Mutating a helical minibinder against a secreted Actinomycetes protein

The target is a secreted protein from Actinomycetes, or possibly one domain of it: MTDSNLPSVQLANAITAQLGQLRRHLALAPPHEAAQILANVLDYDTGLLGEVTDLVETGSRFAKVHSERGVLPPEVWLALGRAANELNSVGADLYEHTGTIKQVAAPTPPSSRPAAVPVASAMVVRRRR

The starting binder has 63 residues: LENLIRSIKWSISTTKDMIKEAKKLLKEAKENGDKESERWWKQDVKNNKKFLKVLKRILKKLL

Here is the predicted structure of the unmutated complex.
Amino acid sequence: MTDSNLPSVQLANAITAQLGQLRRHLALAPPHEAAQILANVLDYDTGLLGEVTDLVETGSRFAKVHSERGVLPPEVWLALGRAANELNSVGADLYEHTGTIKQVAAPTPPSSRPAAVPVASAMVVRRRR
Amino acid sequence: LENLIRSIKWSISTTKDMIKEAKKLLKEAKENGDKESERWWKQDVKNNKKFLKVLKRILKKLL
């Protein structure tokens, strides 16, 4: 299971299914857990967004090699490169907010206060500028 | 952290190569009188140069 095209496609399909499961968990999670998931996904060094960006960049490099060999037109690797750049731009914008998201993800100190006031104030991400 | 820095440095190098290729395609469009392609590649060069600055800013924050 190390280098077959079929096993690699099966890997891609499994990742897609697990991403769907993560999306459903995020949709149903209470705000504290949802923030934990988001902080993890958006972690630029180890998170999902960065990995998707790297995958697209790797695809661009593959297409560039085949363009140099005359197999693919150069427009293909340039389009994949532009896609990777857009993902990096989105990632950079979201990176500025990871600290805020991590604050929402942090456990609330034990107390007798049942109100979800911190949850209400988490609307800060609603008005991104 | 080292993986992120390596990835950003690689992206910077790739974007520089993309600019070179887009400039080549821009030159070919001008020589062929293809004004639609000329406008497209001119904008692509401009967009890639802007993105190169974004990547360098990210790298500086990580170092």

The binder's two helices lie against a mostly helical site. At one end, the target offers a loop bearing Tyr44 and Asp45, and at the other a hydrophobic patch of Pro74, Trp77 and Leu78. Polar target residues such as Glu57, Arg61 and Asn85 lie between them. All structures and outcomes here are model predictions, so experiments might tell a different story. Each variant is built on the parent sequence, meaning the best binder so far.

We begin with p.Leu4Tyr + p.Ser11Gly + p.Val54Phe. In the binder, Leu4 rests against target Tyr44, Ser11 grazes target Glu57 and Asn88, and Val54 has no consistent partner. The way I see it, the predicted result is a non-event for binding. The new tyrosine hydrogen-bonds to target Tyr44 and the phenylalanine meets target Ser89, but the binder shifts and its Phe51 leaves that serine. Gains and losses may cancel.

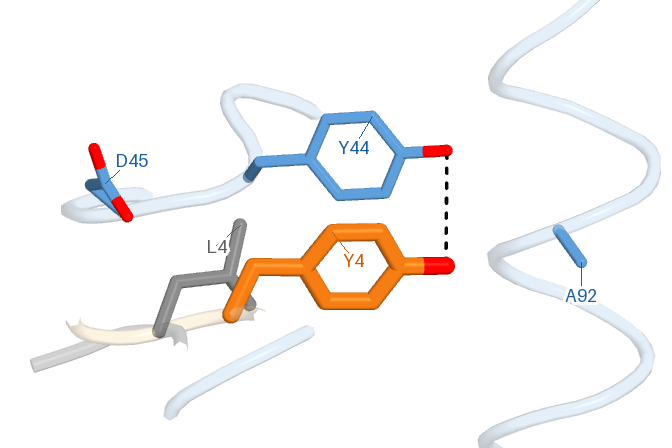
Here p.Leu4Tyr appears with the old side chain gray, the new one orange, and target Tyr44, Asp45 and Ala92 blue. The close-ups each come from a single predicted structure, whose polar contacts are dashed; the text follows the consensus of the predictions, so the two can differ.

The mutation p.Ile58Tyr replaces an isoleucine lying against target Ala92. When you put it into the binder, predicted affinity holds. Tyrosine covers the same alanine, so the larger ring apparently adds little.

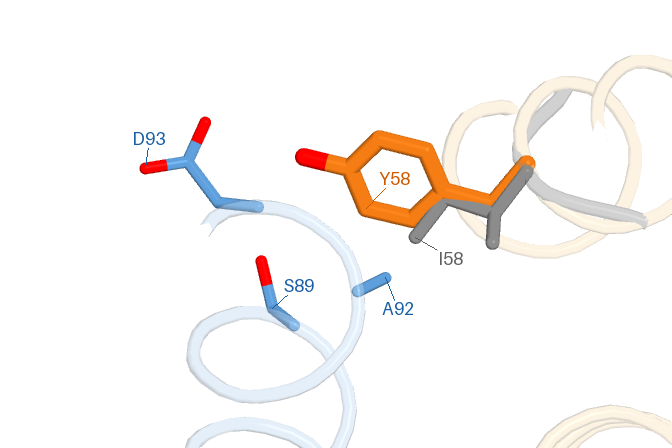
The p.Ile58Tyr site near target Ala92, with the old binder overlaid on the new pose.

In p.Asn3Ser + p.Glu21Arg + p.Val54Arg, the asparagine brushes target Asp45, the glutamate lies across the hydrophobic patch, and the valine is unengaged. Compared with the parent sequence, this variant produces looser predicted binding. It cannot be placed reliably, so contacts offer no explanation.

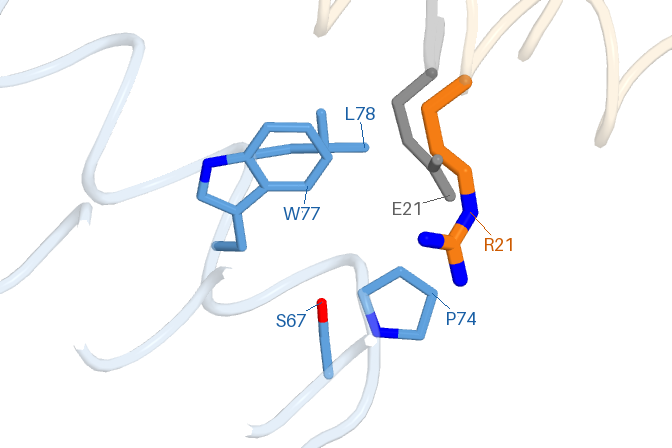
The p.Glu21Arg site beside target Pro74, Trp77 and Leu78.

Next is p.Leu4Trp + p.Ser7Lys + p.Met18Val. The leucine touches target Tyr44, the serine skims target Asp54, and the methionine nestles among target Trp77, Leu78, Gly81 and Arg82. Introducing these mutations sharply decreases predicted affinity. The binding geometry is unresolved, though short, branched valine may fail to fill methionine's space.

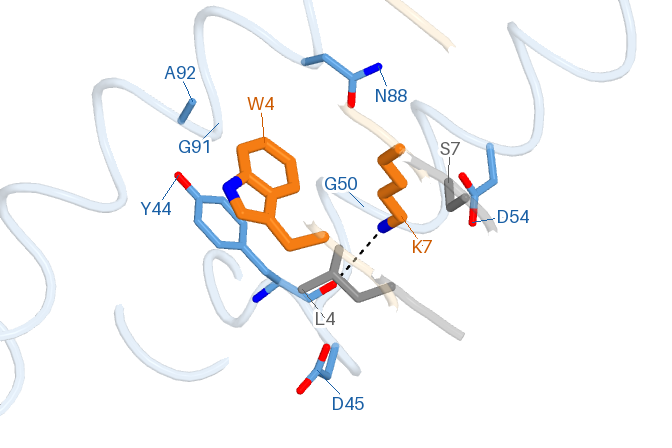
Mutations p.Leu4Trp + p.Ser7Lys near target Tyr44, Asp45 and Asp54.

The variant p.Asp17Glu + p.Asn48Ile + p.Val54Met changes an aspartate lightly touching target Lys64 and Trp77, plus two residues without lasting contacts. If the binder takes these on, its engagement is expected to be impaired. No dependable pose emerges to say why.

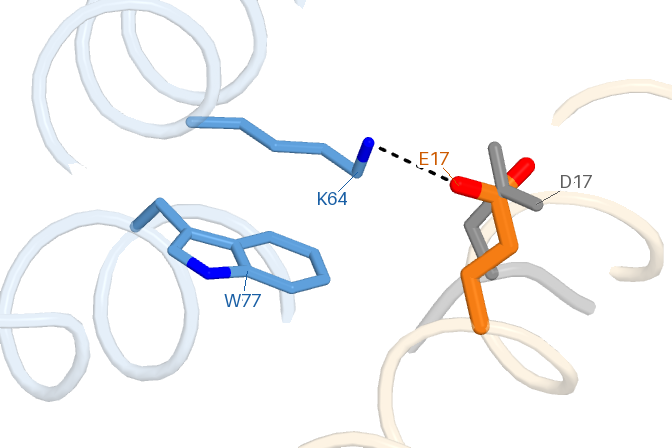
The p.Asp17Glu site with target Lys64 and Trp77.

With p.Thr14Lys + p.Thr15Tyr + p.Asp44Gln, three polar binder residues change. Thr14 hydrogen-bonds to target Glu57, Thr15 grazes target Asn85, and Asp44 forms a salt bridge with target Arg82. Carrying these mutations, the binder forms a far weaker predicted interaction than the parent sequence. Its placement is uncertain, but neutral glutamine cannot preserve the charge pair, which may contribute.

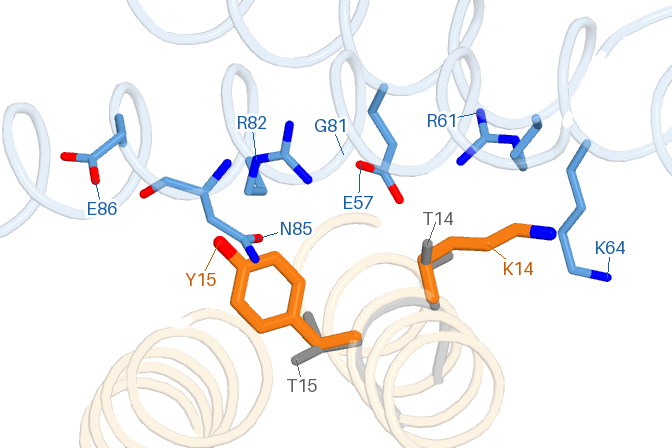
Mutations p.Thr14Lys + p.Thr15Tyr overlaid on the earlier pose, near target Glu57 and Asn85.

In p.Ile8Tyr + p.Trp10Tyr + p.Asp17Tyr, the isoleucine has no regular partner, the tryptophan leans on target Arg61, and the aspartate just reaches target Lys64 and Trp77. I read the prediction as a loss for binding. Without a trustworthy pose, the cause stays open.

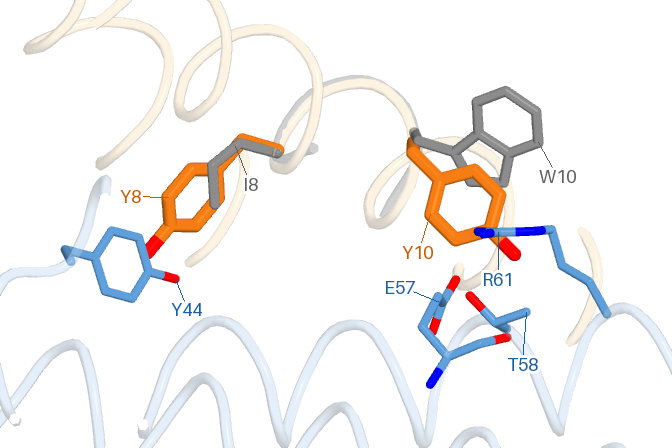
Mutations p.Ile8Tyr + p.Trp10Tyr overlaid on the earlier pose, near target Tyr44 and Arg61.

The set p.Met18Phe + p.Glu21Arg + p.Phe51Thr alters two residues on the hydrophobic patch and a phenylalanine against target Asn85 and Ser89. When you put it into the binder, predicted affinity falls steeply. No clear arrangement results, and a rigid ring may fit poorly where flexible methionine sat.

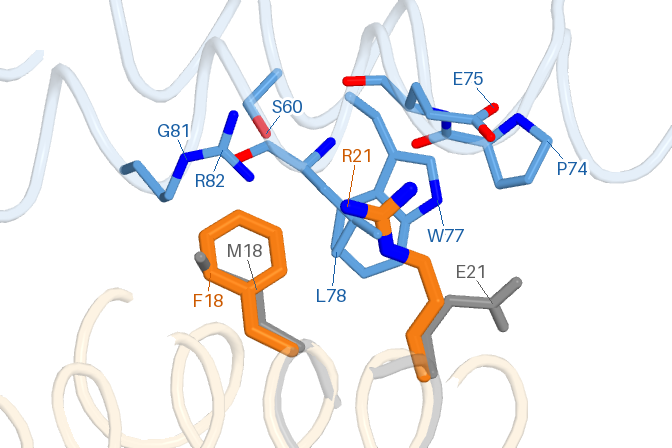
Mutations p.Met18Phe + p.Glu21Arg overlaid on the earlier pose, near target Trp77 and Leu78.

The mutation p.Ser7Arg replaces the serine that scarcely reaches target Asp54. Compared with the parent sequence, it produces tighter predicted binding and is carried forward. Arginine forms a salt bridge with target Asp54, hydrogen-bonds to the backbone of target Tyr44, and lies along both residues and target Gly50. Binder Arg6 also pairs with that aspartate, and binder Trp10 gains target Thr58, although binder Phe51 loses target Ser89. Arginine's reach and positive charge probably let it link the loop to the acidic helix surface.

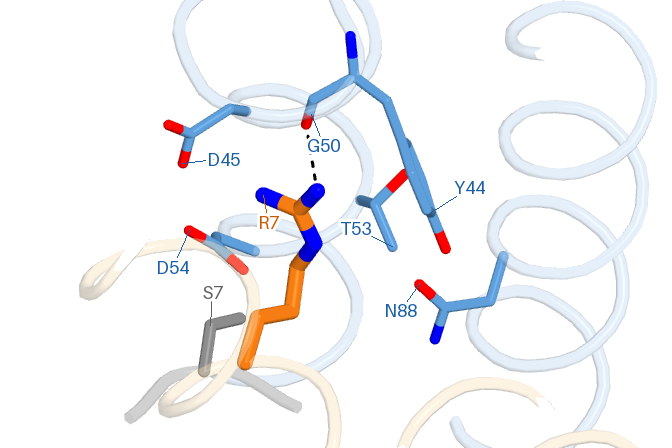
The p.Ser7Arg site among target Tyr44, Gly50 and Asp54.

In p.Leu4Arg + p.Trp10Tyr + p.Asp44His, the leucine contacts the target loop, the tryptophan covers target Glu57, Thr58 and Arg61, and the aspartate pairs with target Arg82. Introducing the trio greatly decreases predicted affinity. The pose is unsettled, but a smaller ring and a missing negative charge are plausible costs.

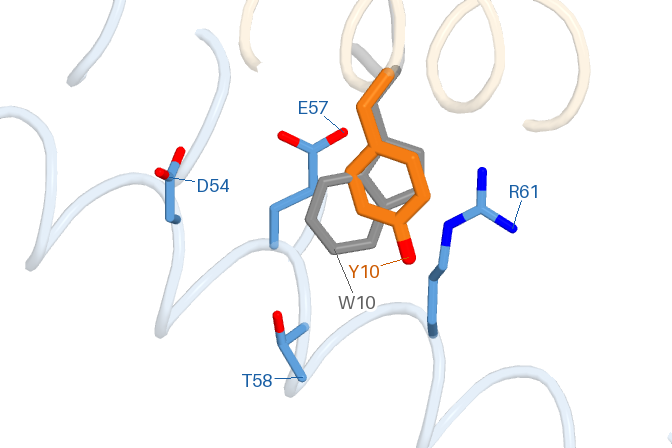
The p.Trp10Tyr site with target Glu57, Thr58 and Arg61.

On its own, p.Asp17Tyr replaces an aspartate now resting against target Lys64. If the binder takes it on, its engagement is expected to be severely impaired. Tyrosine only brushes target Trp77, and binder Thr14 loses its hydrogen bond to target Glu57. Other packing is lost too, despite new contacts with target Tyr95. A small acid probably suits the neighboring lysine better.

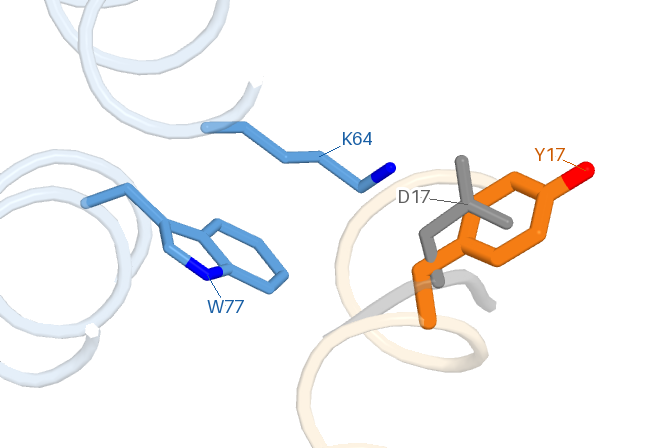
The p.Asp17Tyr site beside target Lys64 and Trp77.

The variant p.Asn3Tyr + p.Leu4Ile + p.Arg7Ile changes three residues that hydrogen-bond to the target loop. Carrying it, the binder forms a much weaker modelled interaction, with no reliable placement. Isoleucine cannot reproduce arginine's salt bridge, a likely part of the cost.

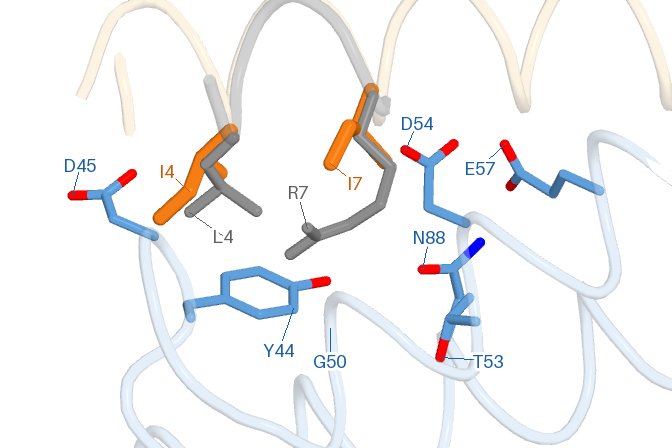
Mutations p.Leu4Ile + p.Arg7Ile near target Tyr44, Asp45 and Asp54.

The mutation p.Thr15Ser trims a methyl group from a threonine that now hydrogen-bonds to target Asn85. The way I see it, this is a predicted loss for binding. Serine keeps a hydroxyl yet hardly contacts the asparagine, and binder Leu55 leaves target Asn88. The methyl may help hold the hydroxyl in position.

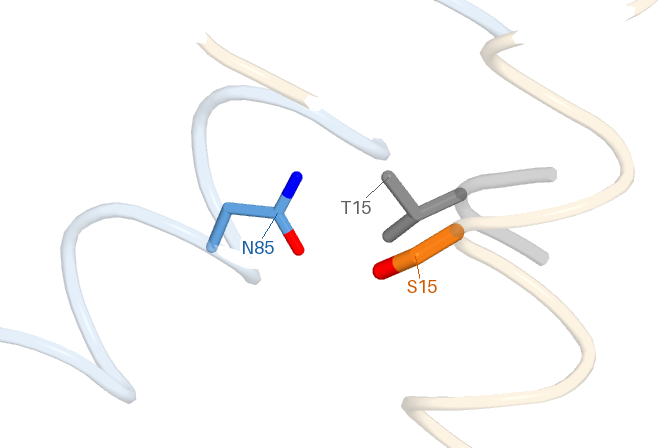
The p.Thr15Ser site with target Asn85.

In p.Leu1Ile + p.Asn3Ala + p.Ile58Leu, the first two residues hydrogen-bond to target Asp45 and the third sits on target Ala92. When you make these mutations, predicted affinity falls. Binder Ile1 keeps its backbone bond, but Ala3 merely touches the aspartate and Leu58 slips off the alanine. Either loss could matter, as could accompanying shifts elsewhere.

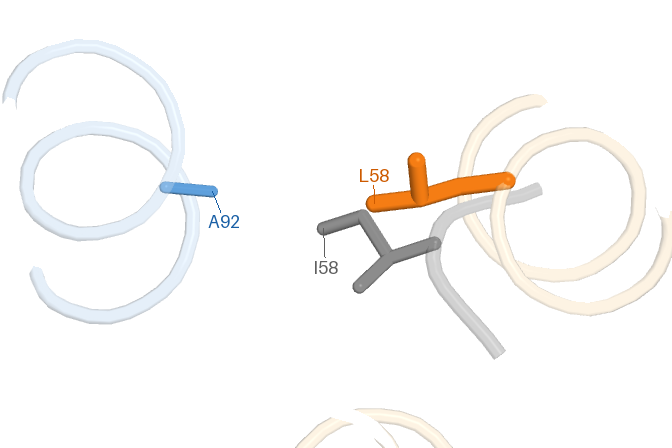
The p.Ile58Leu site with target Ala92.

The single mutation p.Met18Leu swaps the methionine lodged among target Trp77, Leu78, Gly81 and Arg82. Compared with the parent sequence, it produces far looser predicted binding and no convincing pose. Leucine is also hydrophobic and similar in size, so methionine's flexible, unbranched shape is probably what counts.

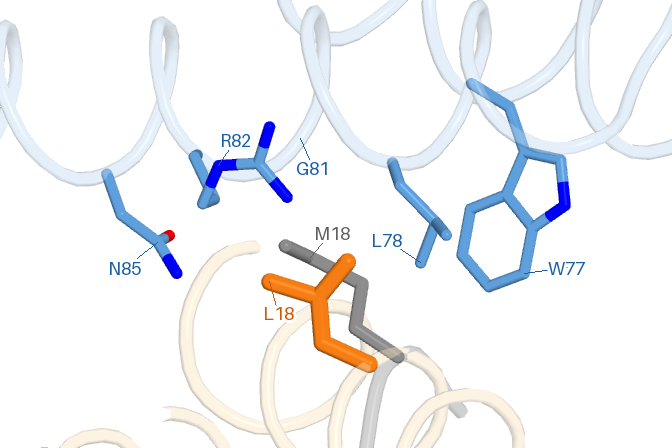
The p.Met18Leu site among target Trp77, Leu78, Gly81 and Arg82.

In p.Leu4Val + p.Phe51Met + p.Arg57Lys, the leucine sits on the target loop, the phenylalanine meets target Asn85 and Glu86, and the arginine has no stable partner. Introducing these mutations greatly increases predicted affinity, and this variant becomes the parent sequence. Valine still touches the loop and adds target Tyr95, methionine retains target Asn85, and lysine stays unengaged. Binder Leu1 gains packing and a backbone hydrogen bond with target Tyr95, and binder Asn3 adds a backbone bond to target Asp45. The smaller valine may let the binder's tip settle closer, though no mutation is tested separately.

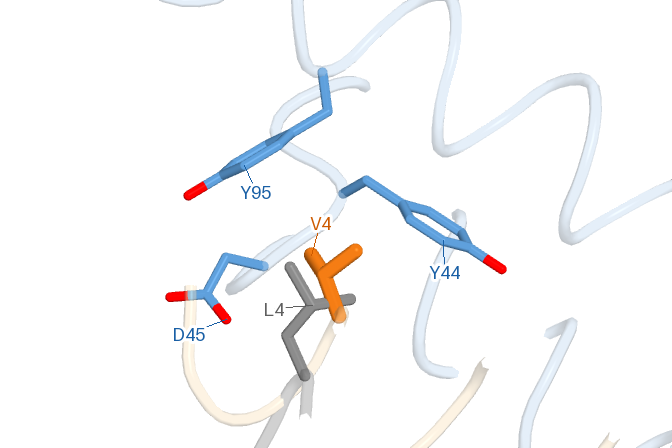
The p.Leu4Val site among target Tyr44, Asp45 and Tyr95.

The mutation p.Ser13Ala changes a serine that grazes target Arg61. If the binder takes it on, its engagement is expected to be preserved. Alanine makes the same glancing contact, suggesting the hydroxyl contributes little, and the parent sequence stays.

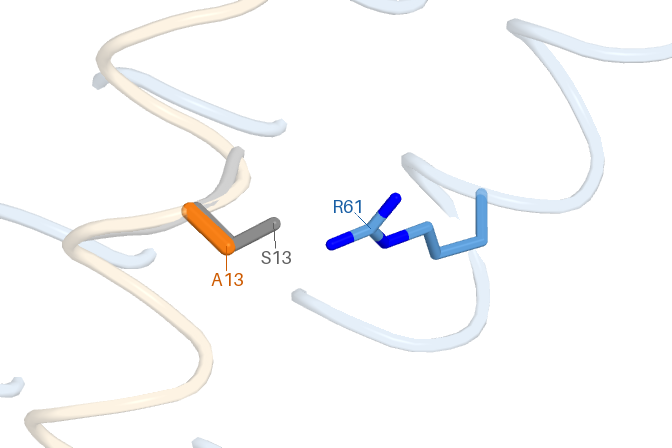
The p.Ser13Ala site beside target Arg61.

In p.Leu1Phe + p.Arg7Glu + p.Met51Gln, the leucine holds target Asp45 and Tyr95, the arginine bridges target Tyr44 and Asp54, and the methionine touches target Asn85. Carrying these mutations, the binder forms a far weaker predicted interaction. Its position is unclear, but glutamate would plausibly repel target Asp54.

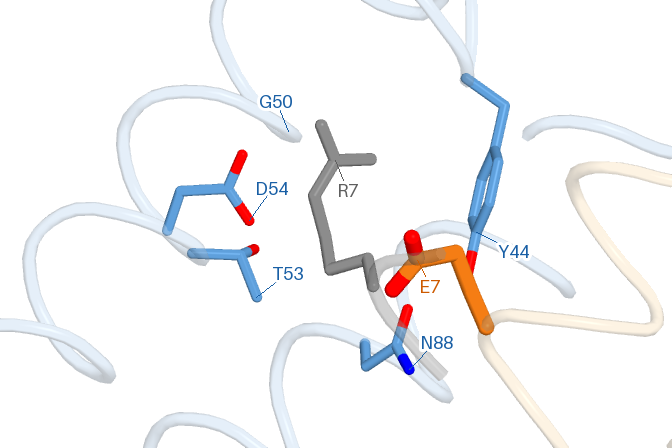
The p.Arg7Glu site near target Tyr44, Gly50 and Asp54.

In p.Arg6Lys + p.Trp10Arg + p.Trp41Met, binder Arg6 pairs with target Asp54, binder Trp10 covers target Glu57, Thr58 and Arg61, and binder Trp41 meets target Glu75 and Leu78. I read this prediction as a loss for binding. Lysine and methionine both disengage. The new arginine pairs with target Glu57 but sits near the like-charged target Arg61, so one fresh salt bridge probably cannot repay the repulsion and lost contacts.

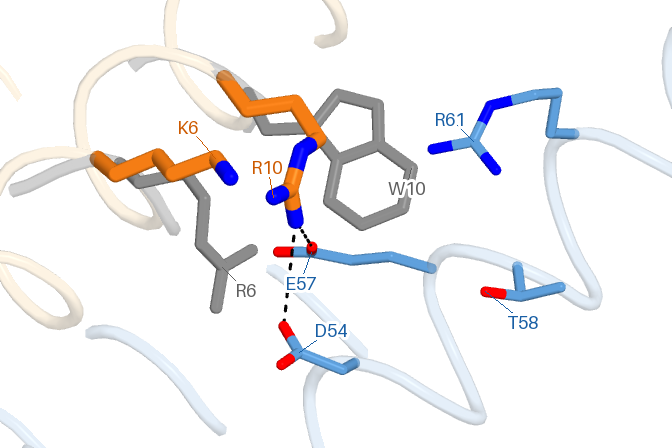
Mutations p.Arg6Lys + p.Trp10Arg near target Asp54, Glu57 and Arg61.

The best design carries p.Leu4Val + p.Ser7Arg + p.Phe51Met + p.Arg57Lys, has a confidently modelled interface, and is predicted to bind far better than the start: LENVIRRIKWSISTTKDMIKEAKKLLKEAKENGDKESERWWKQDVKNNKKMLKVLKKILKKLL

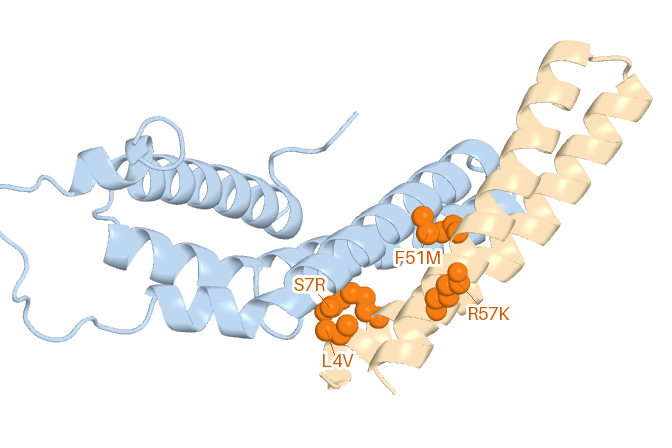
The whole final complex, with the target pale blue, the binder pale orange and the changed side chains as orange spheres.

The predictions favor a binder whose first helix does most of the work. The clearest preferences, each tested alone, are a long, positive arginine at position 7 for target Asp54 and the loop, threonine at 15 for target Asn85, a small, acidic aspartate at 17 beside target Lys64, and flexible methionine at 18 on the hydrophobic patch.

Less directly, they favor compact Val4 together with Met51 and Lys57, with the binder's tip against target Asp45 and Tyr95. They also support keeping the binder's hydrogen-bonding Asn3 and Thr14, its broad Trp10 and Trp41 rings, and its Arg6 and Asp44 salt bridges. They argue against like charges facing each other, a bulky ring at 17, and assuming that conservative swaps at 15 or 18 are harmless.